User: Which surface of the target does this minibinder cover? The target is a VOC domain-containing protein from Pseudomonadota.

Target sequence: MAIQTIFAHVSCSDLEASIGWYEKLFGKAPQRRPMPGLAEWQFSDSAEVQLFEDKDKADTSTLTLGVLPLAPERLRLVDAGLEPGPIEKADHFWIMRMRDPDGNLMVFASAERD

Starting binder: DEDLKFSDLELLGEMKIGDWTNRVIKAIDENGKEVQILASFNEKTKELYLLVFDREGNFKEYSMQLN

Model: The binder lays its strands across target strands bearing Thr62, Thr64, Ile95, Arg97 and Val107, and reaches the target loop from Ala90 to Phe93. All structures and binding outcomes here are computed predictions, not measurements.

User: Characterise the effect of valine in place of the binder's Phe59, which rests against the target's Ala90, Ile95 and Arg97.

Model: Very unfavourable: predicted binding suffers greatly. The variant has no reliable placement on the target, so its contacts are uncertain. Valine is probably too short to cover the patch under the ring.

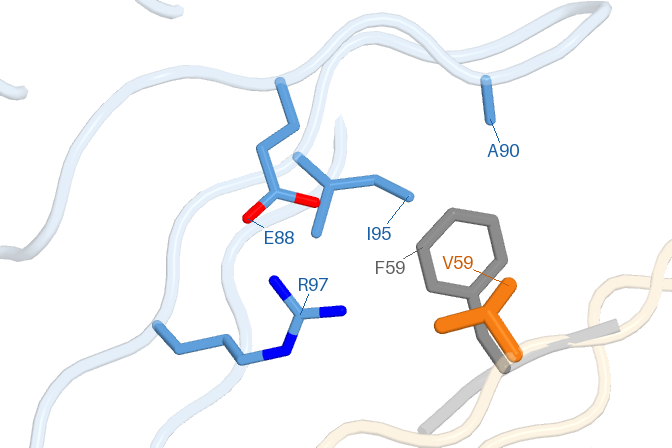
Valine in place of Phe59, overlaid on the earlier pose, with the old side chain gray, the new one orange, and target Glu88, Ala90, Ile95 and Arg97 blue. Each close-up shows one of several predicted models, with close polar atoms joined by dashes; some don't hold up in repeat predictions, and the text doesn't count them.

User: The binder's Glu61 touches target Ala90 and Asp91 and hydrogen-bonds to the backbone of Asp91 and His92. How does alanine in its place alter the interaction?

Model: The predicted interaction is diminished, and no dependable bound arrangement emerges. Alanine removes a negative charge near the target's Asp91, but losing the backbone hydrogen bonds likely outweighs that relief.

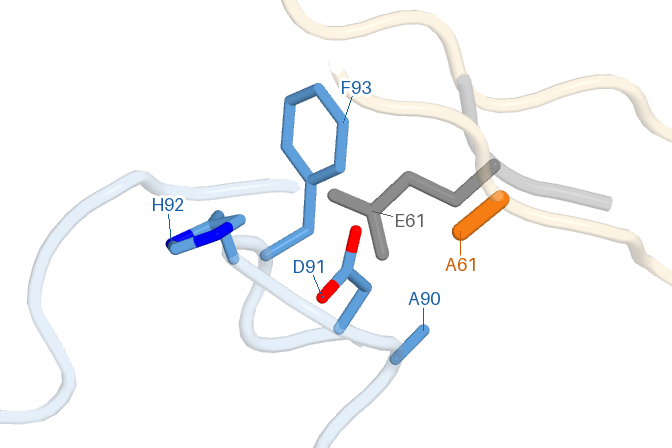
Alanine in place of Glu61, beside target Ala90, Asp91, His92 and Phe93.

User: Would aspartate in place of the binder's Glu56, a loop residue grazing target Arg99 and Leu105, strengthen the grip?

Model: No, predicted binding stays roughly where it was. Aspartate grazes the same residues, suggesting that either acid suits this peripheral spot, although the binder's Arg55 loses its hydrogen bond to the backbone of target Asp59. The starting design stays.

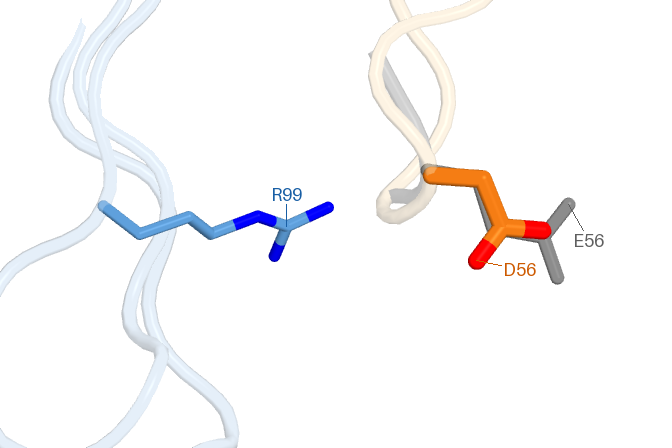
Aspartate in place of Glu56, near target Arg99.

User: So if I introduce isoleucine in place of the binder's Phe53, which lies against target Ile95 and Val107, does binding go down?

Model: No, it is predicted to go up, making this the best design so far. Ile53 contacts target Thr64 and Val107. The binder's Trp20 and Ser63 now meet target Ala111 and His92 respectively, and its Glu61 bonds to the backbone of target Phe93. Binder Leu11 lets go of target Ile6, and binder Arg55 of target Asp59. The smaller side chain may let the sheets settle together differently.

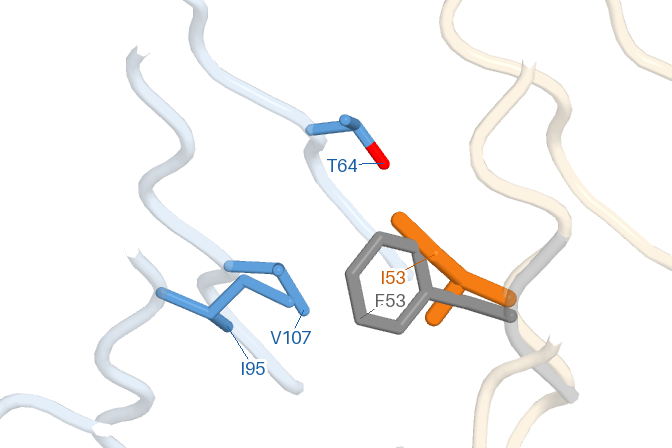
Isoleucine in place of Phe53, among target Thr64, Ile95 and Val107.

User: With Ile53 carried forward, does leucine in place of the binder's Gln36 cost affinity? The glutamine sits against target Thr62 and hydrogen-bonds to its backbone, and to the backbone and side chain of target Thr64.

Model: Yes, much of the predicted affinity is lost, and the binder cannot be placed with confidence. Leucine's side chain cannot form hydrogen bonds, so a polar anchor probably disappears.

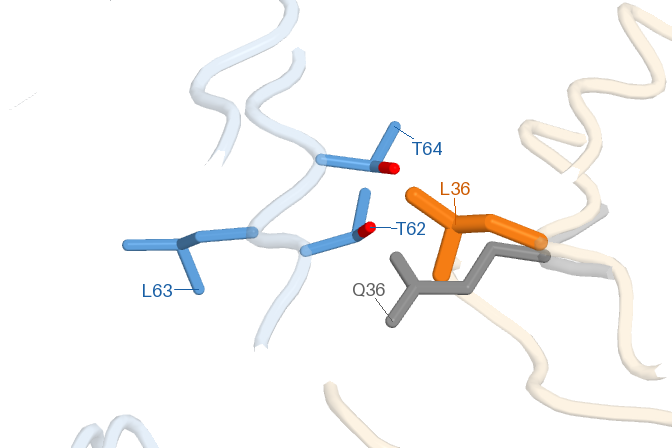
Leucine in place of Gln36, overlaid on the earlier pose by target Thr62, Leu63 and Thr64.

User: Is asparagine in place of the binder's Trp20, which leans on target Ala111, predicted to strengthen or weaken binding?

Model: It is predicted to weaken it. Asparagine makes no lasting contact, though binder Leu11 regains target Ile6. Reaching this target loop seems to take a larger side chain.

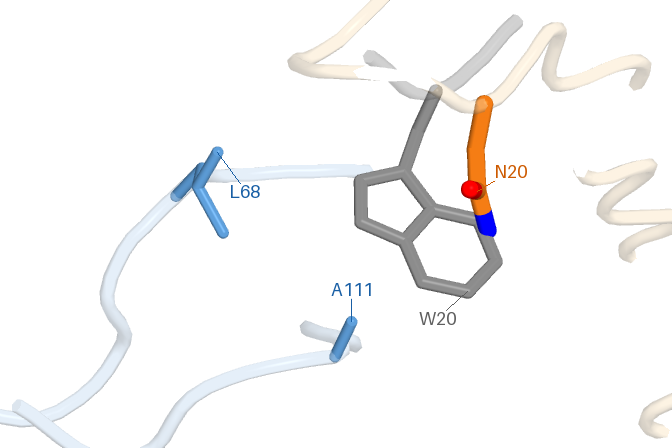
Asparagine in place of Trp20, near target Leu68 and Ala111.

User: What is the effect of serine in place of the binder's Asn22, which only brushes target Gly66?

Model: Unfavourable: modelled binding suffers. Serine has no consistent partner. Binder Leu11 and Met15 pick up target Ile6 and Gly66, while binder Glu61 loses its bond to the backbone of target Phe93. That loss may contribute, but the contacts give no clear explanation.

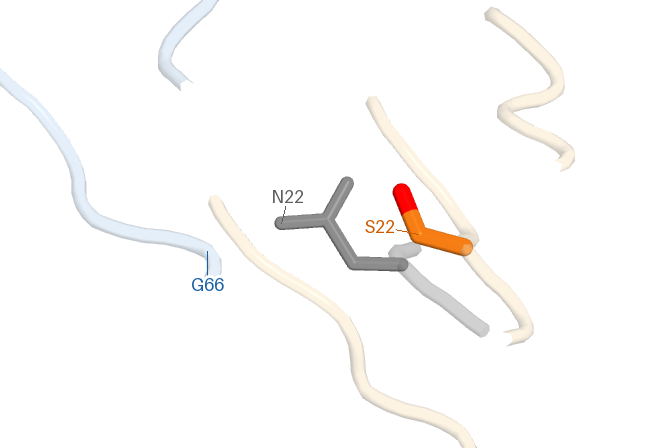
Serine in place of Asn22, near target Gly66.

User: The binder's Tyr49 nestles against target His92 and Phe93. How does asparagine in its place alter the interaction?

Model: The computed interaction is diminished, with no trustworthy bound structure. A small amide probably cannot replace the broad surface that tyrosine offers those rings.

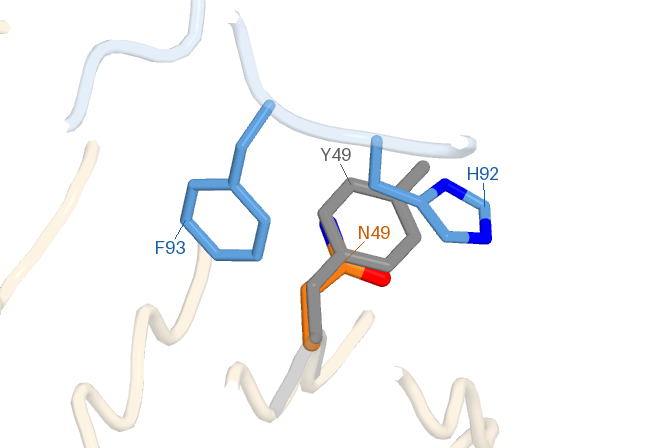
Asparagine in place of Tyr49, beside target His92 and Phe93.

User: Would aspartate in place of the binder's Glu61 strengthen the grip? The glutamate now touches target Ala90, Asp91 and Phe93 and bonds to the backbone from Asp91 to Phe93.

Model: Yes, it greatly strengthens predicted binding, and this becomes the best design so far. Asp61 keeps those contacts and also presses against target His92. Binder Trp20 gains a hydrogen bond to target Glu112, and binder Phe59 reaches target Glu88. Unlike alanine, aspartate retains the carboxylate, and its shorter reach may draw the loop closer despite the like charge on target Asp91.

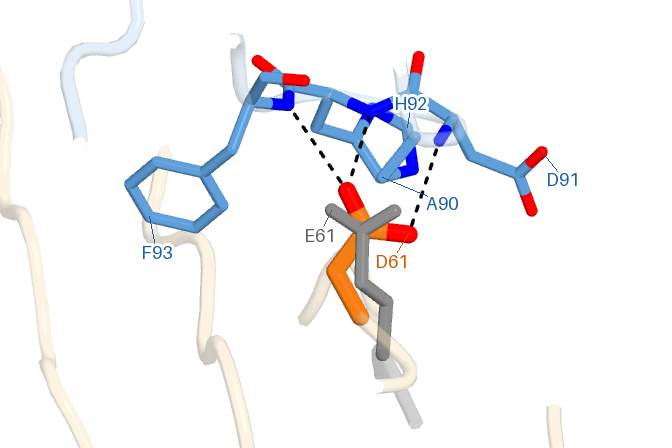
Aspartate in place of Glu61, beside target Ala90, Asp91, His92 and Phe93.

User: Keeping Ile53 and Asp61, if I put glutamine in place of the binder's Tyr62, which skims target His92, does binding go down?

Model: Yes, it is expected to drop. Glutamine skims the same histidine, so the contacts do not explain this round.

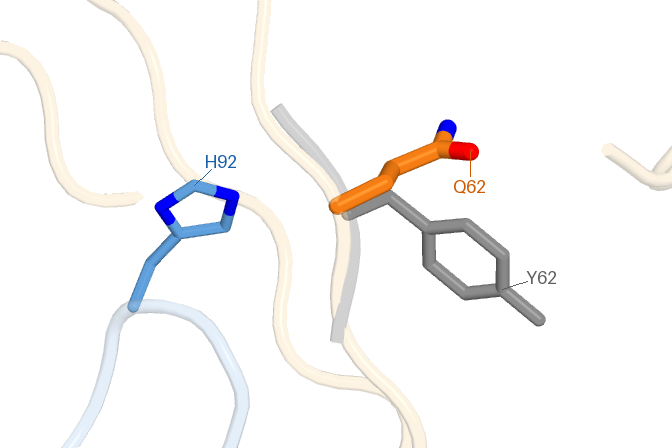
Glutamine in place of Tyr62, near target His92.

User: The binder's Arg55 now has only glancing contact with target Thr60, Thr62, Arg99 and Leu105. Does alanine in its place lose affinity?

Model: No, predicted affinity is about the same, and the mutation is not kept. Alanine still brushes target Thr62 and Leu105, and the long charged side chain apparently adds little.

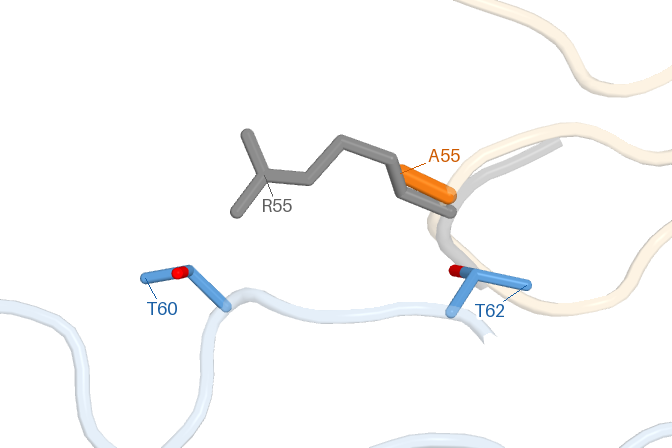
Alanine in place of Arg55, near target Thr60 and Thr62.

User: Does proline in place of the binder's Phe59, now spanning target Glu88, Ala90, Ile95 and Arg97, strengthen or weaken binding?

Model: It is predicted to weaken it sharply. Proline holds only Ile95 of that patch. Binder Trp20 loses its bond to target Glu112 and binder Ile53 leaves target Thr64, though binder Ser63 gains a hydrogen bond to target His92. Besides removing the aromatic ring, proline lacks a backbone NH and may distort the strand.

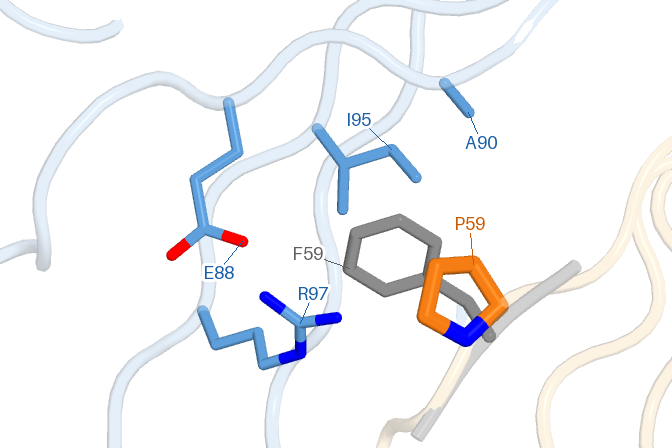
Proline in place of Phe59, facing target Glu88, Ala90, Ile95 and Arg97.

User: Characterise the effect of aspartate in place of the binder's Leu50, which scarcely meets target Phe93.

Model: Unfavourable: predicted binding suffers. The faint contact is unchanged, so the cause may lie within the binder, where aspartate is a poor strand former and could disturb hydrophobic packing.

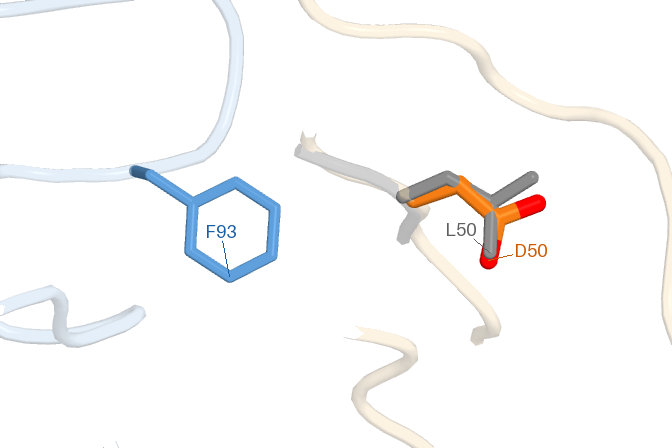
Aspartate in place of Leu50, near target Phe93.

User: With Asp61 present, how does leucine in place of the binder's Gln36 alter the interaction? The glutamine still bonds to target Thr62 and Thr64.

Model: The predicted interaction is again greatly diminished, with no reliable placement. The gain at the target loop apparently cannot make up for those hydrogen bonds.

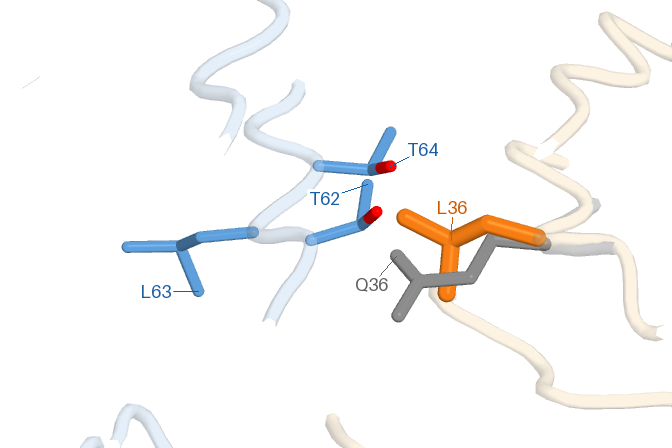
Leucine in place of Gln36, superimposed on the earlier pose beside target Thr62, Leu63 and Thr64.

User: Would isoleucine in place of the binder's Ser40, which abuts target Phe93, tighten the grip?

Model: No, modelled binding stays roughly level, so serine remains. Isoleucine touches target Phe93 and Ala111, and binder Ile17 gains target Gly66, but binder Trp20 loses its bond to target Glu112. These changes may cancel.

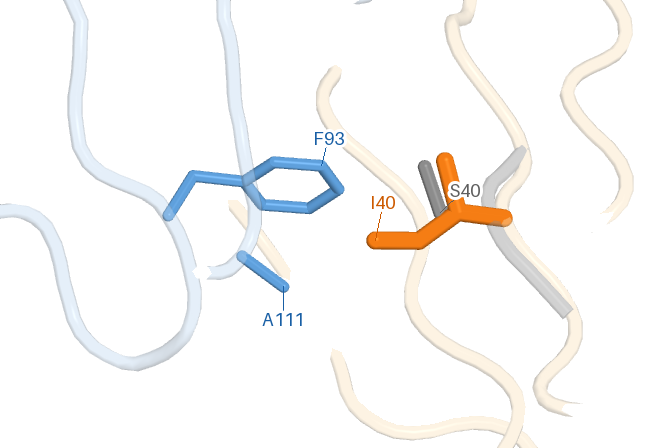
Isoleucine in place of Ser40, by target Phe93 and Ala111.

User: If I introduce aspartate in place of the binder's Ile17, which sits on target Val67 and Leu68, does binding go down?

Model: Yes, it drops in the prediction. Aspartate merely grazes target Leu68, and binder Trp20 loses target Leu68, Ala111 and Glu112, although binder Ser63 bonds to target His92. A charge likely suits this greasy patch poorly, and isoleucine may also help position the tryptophan.

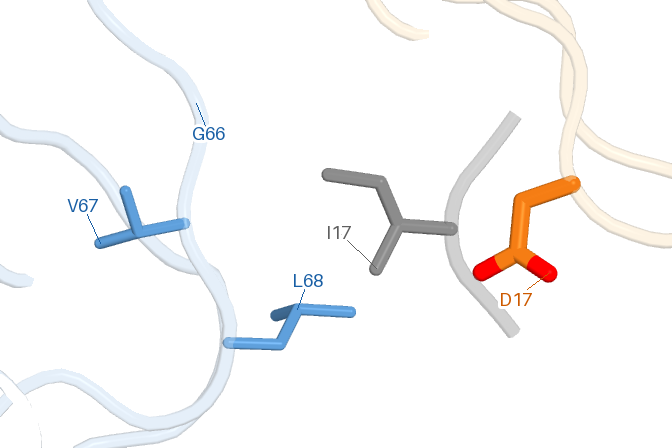
Aspartate in place of Ile17, beside target Gly66, Val67 and Leu68.

User: Does leucine in place of the binder's Glu14, whose backbone hydrogen-bonds to target Ser44 and Ser46, lose affinity?

Model: Yes, computed affinity is lost. The backbone still bonds to both serines, with an added link to Ser46, and binder Met15 gains target Phe43, so the contacts leave the decline unexplained.

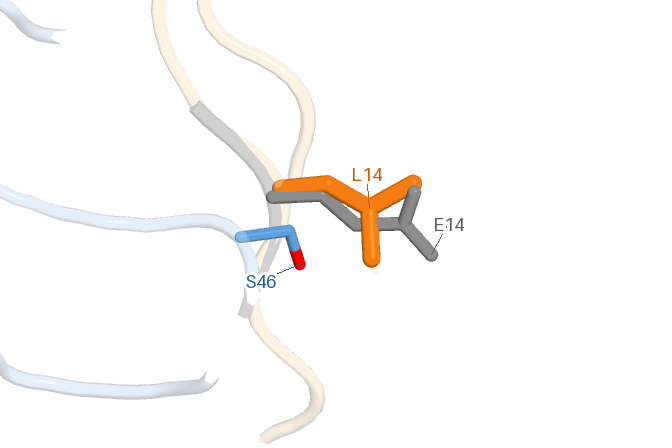
Leucine in place of Glu14, near target Ser46.

User: Is alanine in place of the binder's Phe59, over target Glu88, Ala90, Ile95 and Arg97, predicted to strengthen or weaken binding?

Model: It is predicted to weaken it. Alanine only just reaches target Ile95 and Arg97, while binder Ser63 gains a bond to target His92. Valine, proline and alanine all give up the aromatic surface, their likeliest shared problem, though size alone does not explain why alanine costs less.

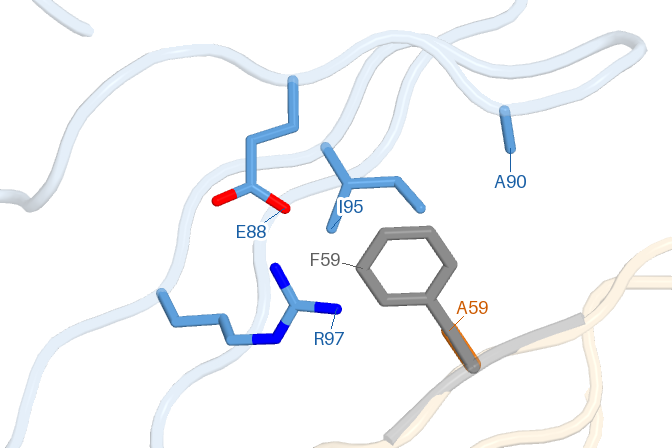
Alanine in place of Phe59, facing target Glu88, Ala90, Ile95 and Arg97.

User: Which design is best overall?

Model: The one with isoleucine in place of Phe53 and aspartate in place of Glu61, which is predicted to bind far better than the start.

Final binder: DEDLKFSDLELLGEMKIGDWTNRVIKAIDENGKEVQILASFNEKTKELYLLVIDREGNFKDYSMQLN

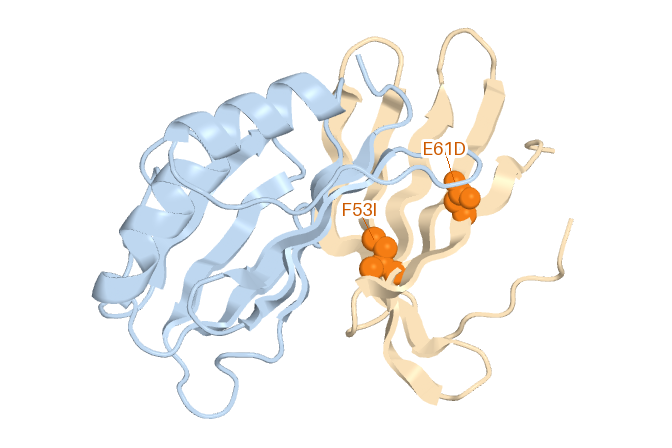
The whole final complex, with the target pale blue, the binder pale orange, and the binder's Ile53 and Asp61 side chains as orange spheres.

User: What does this target want from a binder?

Model: The predictions favor polar anchors around a hydrophobic centre. On the binder, that means glutamine at 36 to bond with target Thr62 and Thr64, and a short carboxylate at 61 for the target backbone from Asp91 to Phe93. They favor aromatic rings at binder positions 59, 49 and 20, isoleucine over phenylalanine at 53, and a hydrophobic side chain at 17 for target Val67 and Leu68.

Binder positions 40, 55 and 56 tolerate the mutations tried, without predicted gain. The predictions argue against shrinking the rings at 59, 49 and 20, stripping the anchors of their hydrogen bonds, or putting aspartate at 17 or 50. They also favor keeping the binder's Glu14, Asn22 and Tyr62, even though the contacts do not clearly show why.